Design review of a nanobody against a bacterial UPF0033 domain-containing protein

The target was a bacterial UPF0033 domain-containing protein, or possibly one domain of it, with this sequence: METLDLRGLLCPLTWARTKYALSRLKPGADLLVLVDHRPAVPDIRRNAEETGNEVVSSRETDPGVWEMVLRKG

The binder was a nanobody (VHH) that began as: QVQLVESGGGLAQAGGSLRLSCAASGRTIDDFLDAWFRQPPGKEREFVAAGIDSDDETYYADSVKGRFTISRDNAKNTVYLQMNSLKPEDTAVYYCAAFDLAATSPSGEYEYWGQGTQVTVSS

Backbone model:
Amino acid sequence: METLDLRGLLCPLTWARTKYALSRLKPGADLLVLVDHRPAVPDIRRNAEETGNEVVSSRETDPGVWEMVLRKG
Amino acid sequence: QVQLVESGGGLAQAGGSLRLSCAASGRTIDDFLDAWFRQPPGKEREFVAAGIDSDDETYYADSVKGRFTISRDNAKNTVYLQMNSLKPEDTAVYYCAAFDLAATSPSGEYEYWGQGTQVTVSS
């Protein structure tokens, strides 16, 4: 599973980086994304689903830090 | 090493225009996201605009949509921010940034920032 650390980035850069990473994956592959900008979580979820990808999980692992697992569609 | 140098800032009247330039030097960067941020007086740095060369996709903060345009000239390795219909609230230090989307090294440097250029808009 490939990991993408986006801590320190804001919307919409968090989605822009995530989109690029997903574009390089084969269908069914997973991507772990780290963000520390709270609005980035719903933004990545919305954009990933709109582009045919799946949000497998999303959880706050530390205060102000979220881990999202995305699956390439 | 990528180095970014902003230019084109200065004083403008409300309703006027300015064009900022961000010259990149060092390595040629392929597959990178170019962005502009700004820091208004006494406030935190905020996002302005971004673009990805490979997708020709652009992003703008709501406060600048329809007024600002990000573009690039790959032959000059330069990124631009065209700022039209300027308002006093656009007064800030503007920073260009570049994010290497193709970096494969986990310890590699992925983001680069310029030194900033002052933009002041008077009423």

The site on the target comprised a helical face (L13, W15, A16, R17, K19, Y20), a strand (T3, L4, D5) and the loop between them (L6, R7, G8, L9, P12). Numbering runs sequentially along each chain and follows no antibody scheme. Structures and binding effects alike were computed, and none was measured. Each variant was built on, and compared with, the best design up to that point, called the reference.

The first variant modified the binder through A103->R/Y110->F, both in CDR3. The starting design could not be placed reliably on the target, so neither old residue had assignable contacts. Predicted affinity rose sharply, and this variant became the reference. F110 rested against target L13, while R103 found no consistent partner. Removing the tyrosine hydroxyl plausibly suited the ring to a nonpolar leucine neighbour, but the replacements came together and neither could be credited alone.

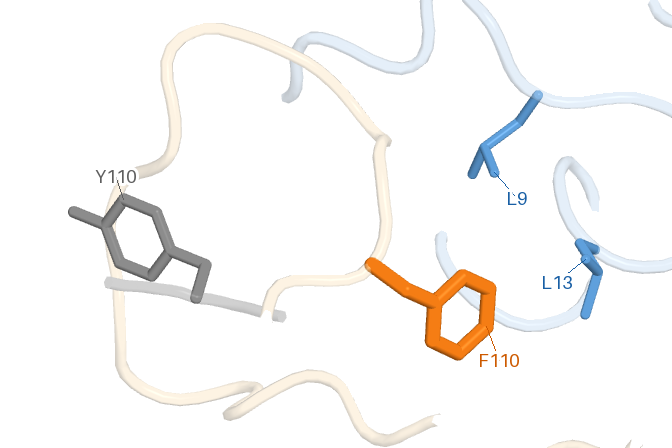
Binder Y110->F is shown near target L9 and L13, with the old side chain in gray, the new one in orange and target residues in blue. Each close-up shows one of several predicted models, with close polar atoms joined by dashes; only those that persist from model to model count as bonds in the text.

P106->R replaced a CDR3 proline that grazed target D5 and R7. It left predicted affinity about unchanged, and the reference was kept. The arginine brushed the same residues just as lightly. Although its charge complemented D5, no salt bridge appeared, a reminder that nearby opposite charges need not pair.

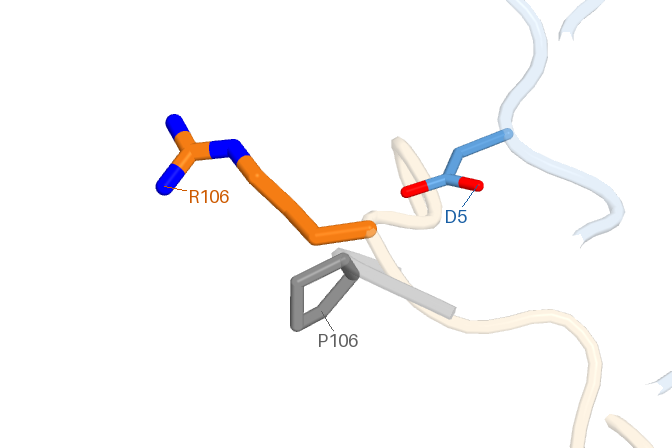
Binder P106->R is shown with target D5.

D55->E/E57->D/F99->Q altered CDR2 and CDR3 together. Binder D55 had no regular partner, E57 lay against target K19 and formed a salt bridge with it, and F99 leaned on target R17. For this variant, the interface was predicted to bind better, and all three replacements were carried forward. E55 remained unengaged, the shorter D57 kept the salt bridge, and Q99 hydrogen-bonded to R17. Binder L33 and I52 gained packing on target L13 and A16 respectively, and the L101 backbone bonded to R17, while binder D31 let go of target Y20. An amide that accepts a hydrogen bond may have suited the arginine better than a phenyl ring did, though its share of the gain was not isolated.

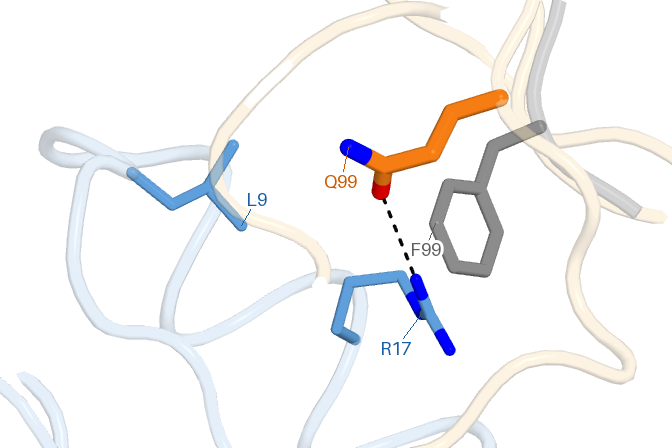
Binder F99->Q is shown with target L9 and R17.

Y59->Q exchanged a CDR2 tyrosine that lay across target P12 and A16. The variant was flagged in the predictions as probably far looser than the reference and was dropped. No dependable binding pose remained. Proline and alanine offer a compact nonpolar surface, which a flat ring presumably covered much better than a flexible, polar glutamine could.

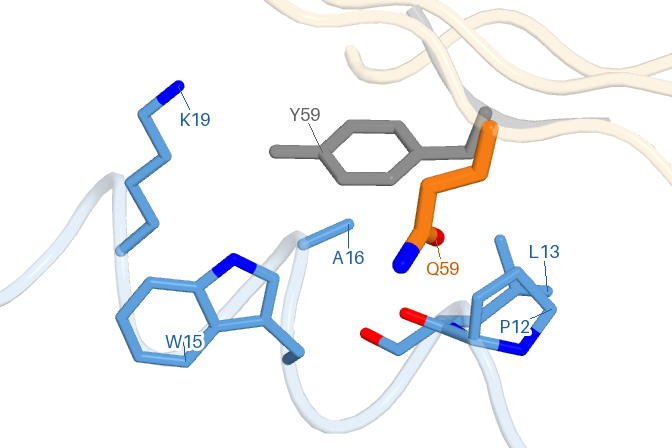
Binder Y59->Q is shown with target P12, L13, W15, A16 and K19.

Y59->I/S105->T changed the same tyrosine over target P12 and A16, along with a CDR3 serine at the edge of target D5. This variant was expected to bind far less avidly than the reference and was set aside. It too lacked a trustworthy placement. If position 59 was responsible, hydrophobicity alone could not stand in for the reach and flat face of tyrosine, but the threonine may also have contributed.

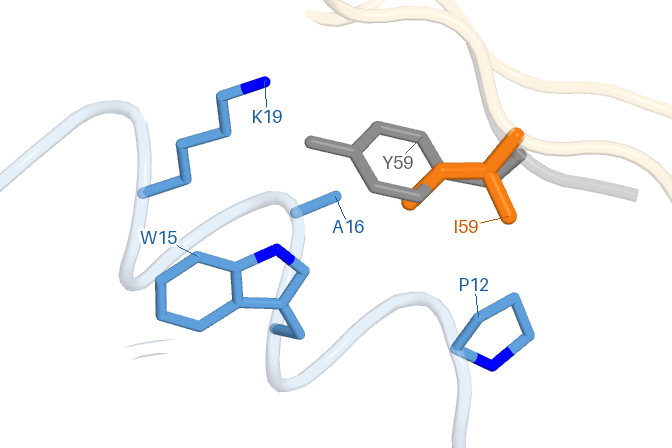
Binder Y59->I is shown with target P12, W15, A16 and K19.

S105->A removed only the hydroxyl of the serine that skimmed target D5. Its predicted affinity was classed as compromised, so serine stayed. A105 made no lasting contact. The binder also lost the packing of L33 on target L13 and of I52 on target A16, along with a hydrogen bond that the reference made from its R103 backbone to target R17. The serine may have helped shape CDR3, since its own faint contact hardly explained such widespread changes.

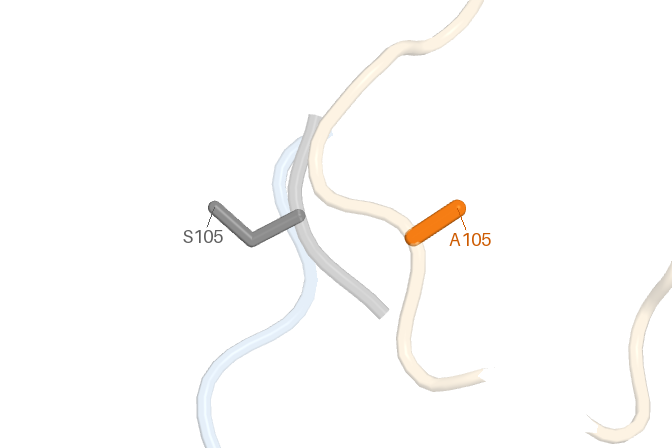
Binder S105->A is shown in close-up.

I52->Y/T104->H/P106->K involved both helix and strand contacts. Binder I52 sat against target A16 and Y20, T104 packed against target L4 and paired backbone to backbone with D5, and P106 only grazed D5. With these replacements, computed affinity fell, and the reference stood. Y52 kept Y20 but not A16, H104 merely brushed target T3, and K106 settled against D5. The backbone bonds from binder L101 and R103 to target R17 disappeared, as did L33 packing on target L13. The bulkier residues probably disturbed the fit by more than the lysine's contact could repay.

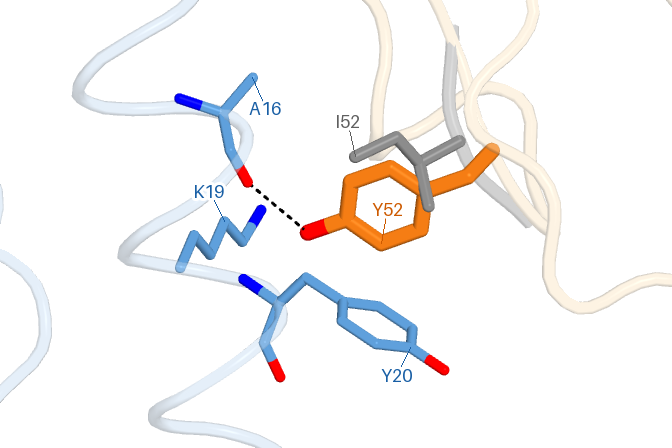
Binder I52->Y is shown with target A16, K19 and Y20.

S107->G removed the side chain of a CDR3 serine that bonded to the backbone of target D5 through both its own backbone and its hydroxyl. The replacement raised predicted affinity and entered the reference. G107 kept the backbone pairing with D5 and added a backbone bond to target R17, and neighbouring binder G108 also paired with D5. Glycine can adopt backbone angles that other residues resist, which likely let the loop seat well enough to outweigh the lost hydroxyl bond.

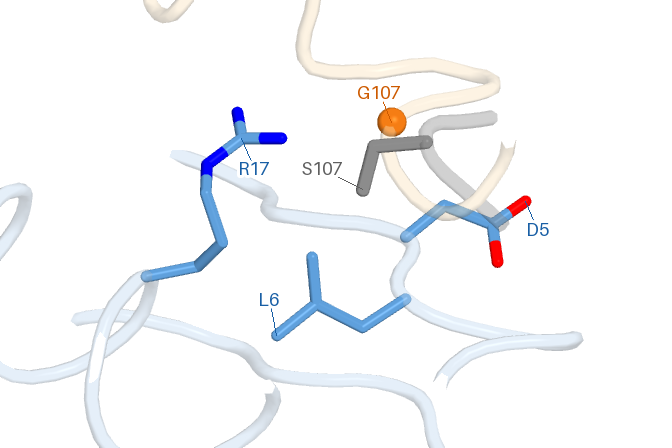
Binder S107->G is shown with target D5, L6 and R17.

P106->M/G108->N replaced the proline that lightly touched target D5 and the glycine that bonded to the D5 backbone. The resulting interface was modelled as binding far worse, and neither replacement was kept. M106 stayed marginal, while N108 packed against target L6 and L9 and bonded to the R7 backbone. Meanwhile binder L101 and R103 lost their backbone bonds to target R17, and T104 came off target L4. Making room for a side chain at 108 may have pulled the rest of CDR3 out of place, although the lost proline could also have mattered.

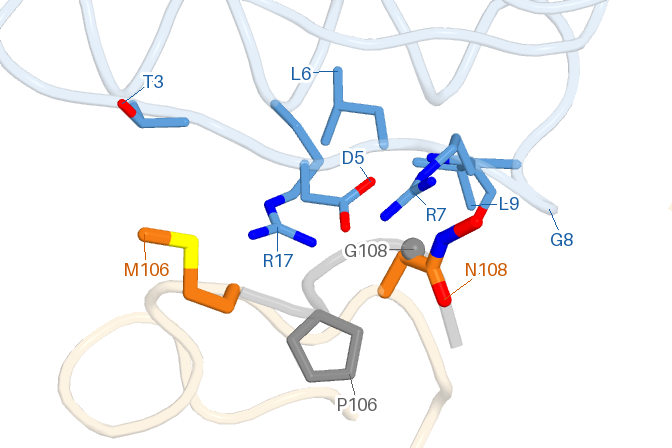
Binder P106->M/G108->N is shown with target T3, D5, L6, R7, G8, L9 and R17.

L33->F enlarged a CDR1 leucine that rested on target R17. The prediction flagged it as probably much looser than the reference, and leucine was retained. F33 reached target L13 and A16 as well as R17. However, binder L101 stopped packing on R17, G107 lost its bond to R17, and the G108 backbone switched from target D5 to R7. The ring seemed to crowd CDR3, so that broader contact at one position came with a poorer fit overall.

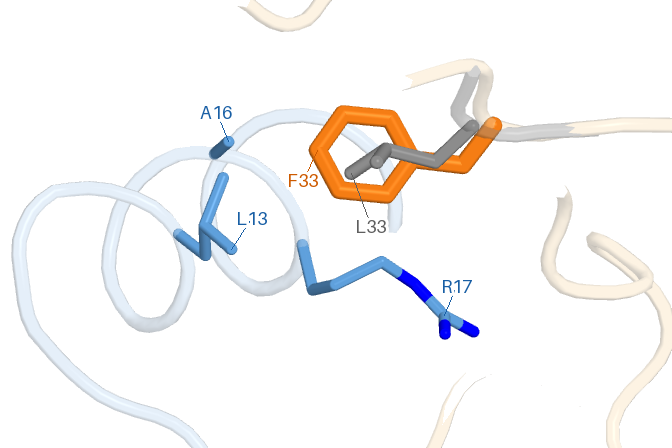
Binder L33->F is shown with target L13, A16 and R17.

Y59->R/G108->P replaced the tyrosine covering target P12 and A16 and the glycine paired with target D5. The variant was predicted to bind much less avidly than the reference and was discarded. It had no credible pose from which to read contacts. Either change could have been responsible, since arginine brought charge to a nonpolar patch, and proline restricts the backbone and lacks an amide hydrogen to donate.

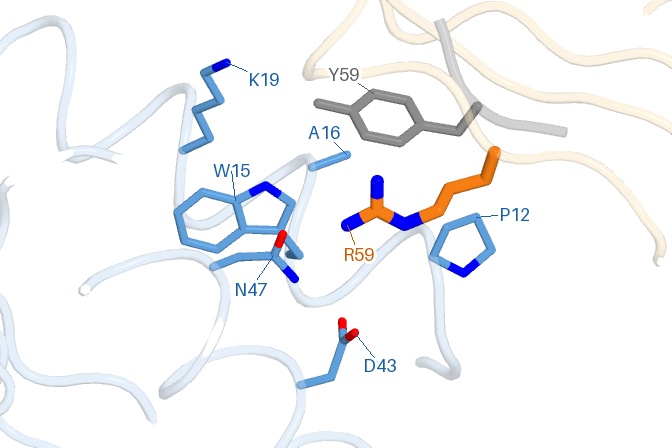
Binder Y59->R is shown with target P12, W15, A16, K19, D43 and N47.

Q99->Y/T104->I changed the glutamine bonded to target R17 and the threonine that engaged target L4 and the D5 backbone. Predicted affinity was severely compromised, and the reference was unchanged. Y99 still hydrogen-bonded to R17 and also packed against it, but I104 had no stable contact. Binder L101 and G107 lost their backbone bonds to R17, G108 moved from target D5 to R7, and D57 gained packing on target K19. Release of the strand at 104, also seen with histidine, was a plausible cause, though crowding by the tyrosine could not be excluded.

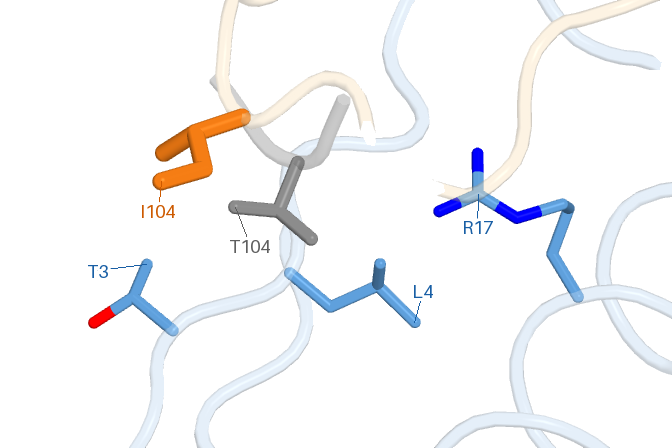
Binder T104->I is shown with target T3, L4 and R17.

Through L33->F/Y59->M/G108->L, the binder was altered where L33 met target R17, Y59 covered target P12 and A16, and G108 paired with target D5. Its modelled affinity fell steeply, and the variant was not adopted. The pose shifted, with F33 on target A16, R17 and Y20, M59 on P12, W15 and A16, and L108 just reaching L9. Binder F37 met target L13, and the E55 and T58 backbones bonded to target K19. Lost were the D57 salt bridge to K19, and both the L101 packing and the R103 backbone bond at R17. The new contacts apparently could not replace the old arrangement.

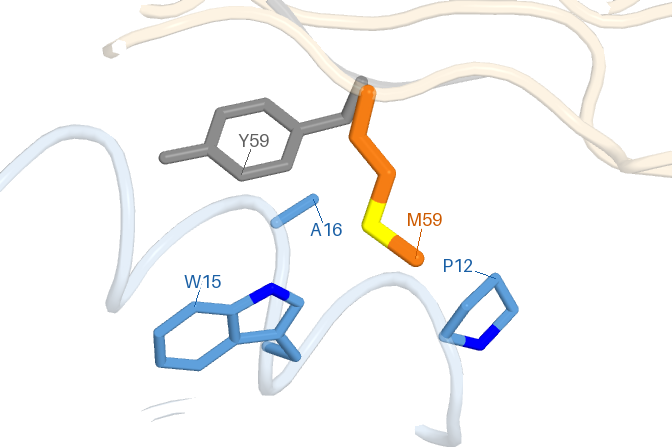
Binder Y59->M is shown with target P12, W15 and A16.

R103->N replaced a CDR3 arginine whose backbone bonded to target R17. It kept predicted affinity roughly level, so the reference retained arginine. N103 made the same bond, consistent with the side chain mattering little here. Binder S105 gained a hydrogen bond to target D5 and P106 packed against target L6. These perhaps offset the loss of T104 packing on target L4 and of the G107 bonds to D5 and R17.

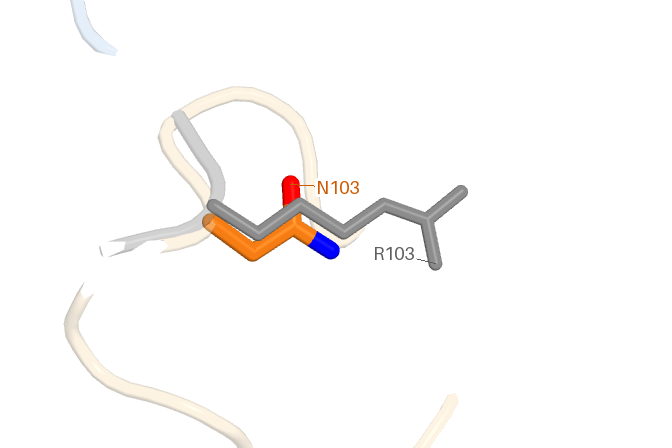
Binder R103->N is shown in close-up.

D57->Y/L101->F replaced the aspartate salt-bridged to target K19 and a leucine that lay against target R17 and Y20 while bonding to R17 through its backbone. This interface was predicted to bind far worse, and the variant was dropped. No reliable pose emerged. Tyrosine could not supply the negative charge, and phenylalanine may have been too bulky for the leucine's place, but the two effects were not separated.

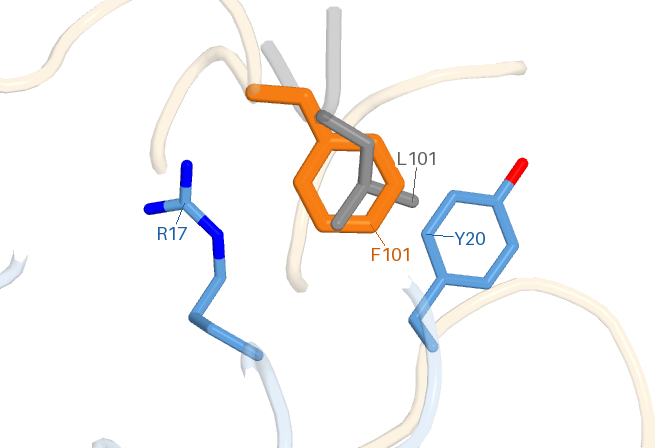
Binder L101->F is shown with target R17 and Y20.

Y59->I/L101->M/G107->T changed the tyrosine on target P12 and A16, the leucine on target R17 and Y20, and the glycine bonded to target D5 and R17. It was flagged as probably far looser in the model, and the reference stayed. The binder could not be positioned with confidence. Loss of the tyrosine fitted the earlier pattern, and a branched threonine may also have resisted the loop shape that glycine allowed. The methionine's part was unknown.

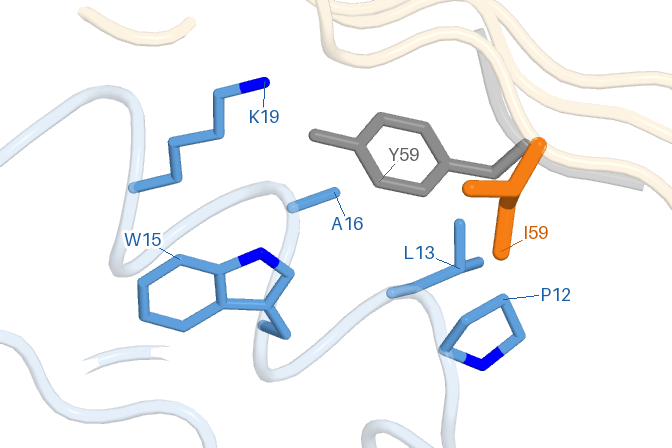
Binder Y59->I is shown with target P12, L13, W15, A16 and K19.

D34->M/P106->R replaced a CDR1 aspartate with no persistent target contact and the proline that grazed target D5. The variant was expected to bind more avidly than the reference and took its place. M34 still had no steady partner, R106 only brushed D5, and the bonds from binder G107 to target R17 and from G108 to D5 were lost. The contacts did not explain the gain. P106->R alone had been neutral in an earlier background, which hinted at an effect of M34 within the nanobody, but that replacement was never tried alone.

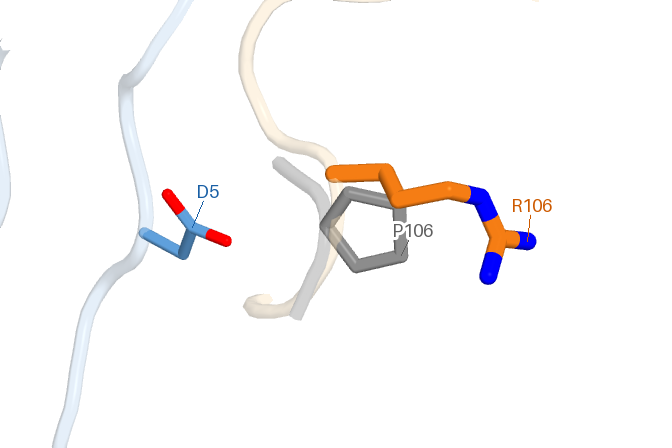
Binder P106->R is shown with target D5.

That variant was the best overall, with a confidently modelled interface and far better predicted binding than the start. It carried D34->M/D55->E/E57->D/F99->Q/A103->R/P106->R/S107->G/Y110->F, giving the sequence: QVQLVESGGGLAQAGGSLRLSCAASGRTIDDFLMAWFRQPPGKEREFVAAGIDSEDDTYYADSVKGRFTISRDNAKNTVYLQMNSLKPEDTAVYYCAAQDLARTSRGGEFEYWGQGTQVTVSS

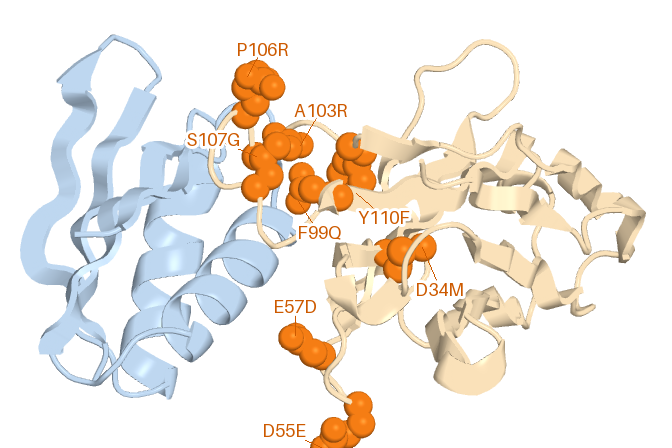
The whole final complex is shown with the target in pale blue, the binder in pale orange and side chains that differ from the start as orange spheres.

The predictions favored a binder that covered the target helix with closely fitted nonpolar side chains. Binder Y59 lay on target P12 and A16, framework F47 on P12 and L13, F110 on L13, L33 on L13 and R17, I52 on A16 and Y20, and L101 on Y20. For the target's charged residues, they favored an acid at binder 57 facing K19, and glutamine at 99 joining the backbones of 101 and 103 around R17. Along the target strand, they favored backbone pairing with D5 from binder T104 and G107, supported by serine at 105 and glycine at 108. Positions 103 and 106 tolerated the single replacements tried, and methionine at 34 accompanied a gain without a steady contact of its own.

The predictions argued against replacing binder Y59, since every variant lacking it fared far worse, although only glutamine was tried alone. They also disfavored phenylalanine at 33, alanine at 105, and combinations that put larger residues at 52, 101, 104, 107 or 108 or removed the charge at 57. Every variant that kept a pose but lost the L101 or R103 backbone bond to target R17 was predicted to bind worse, even when it gained contacts elsewhere. Above all, the predictions favored keeping tyrosine at 59 and leaving CDR3 room to meet both R17 and the strand.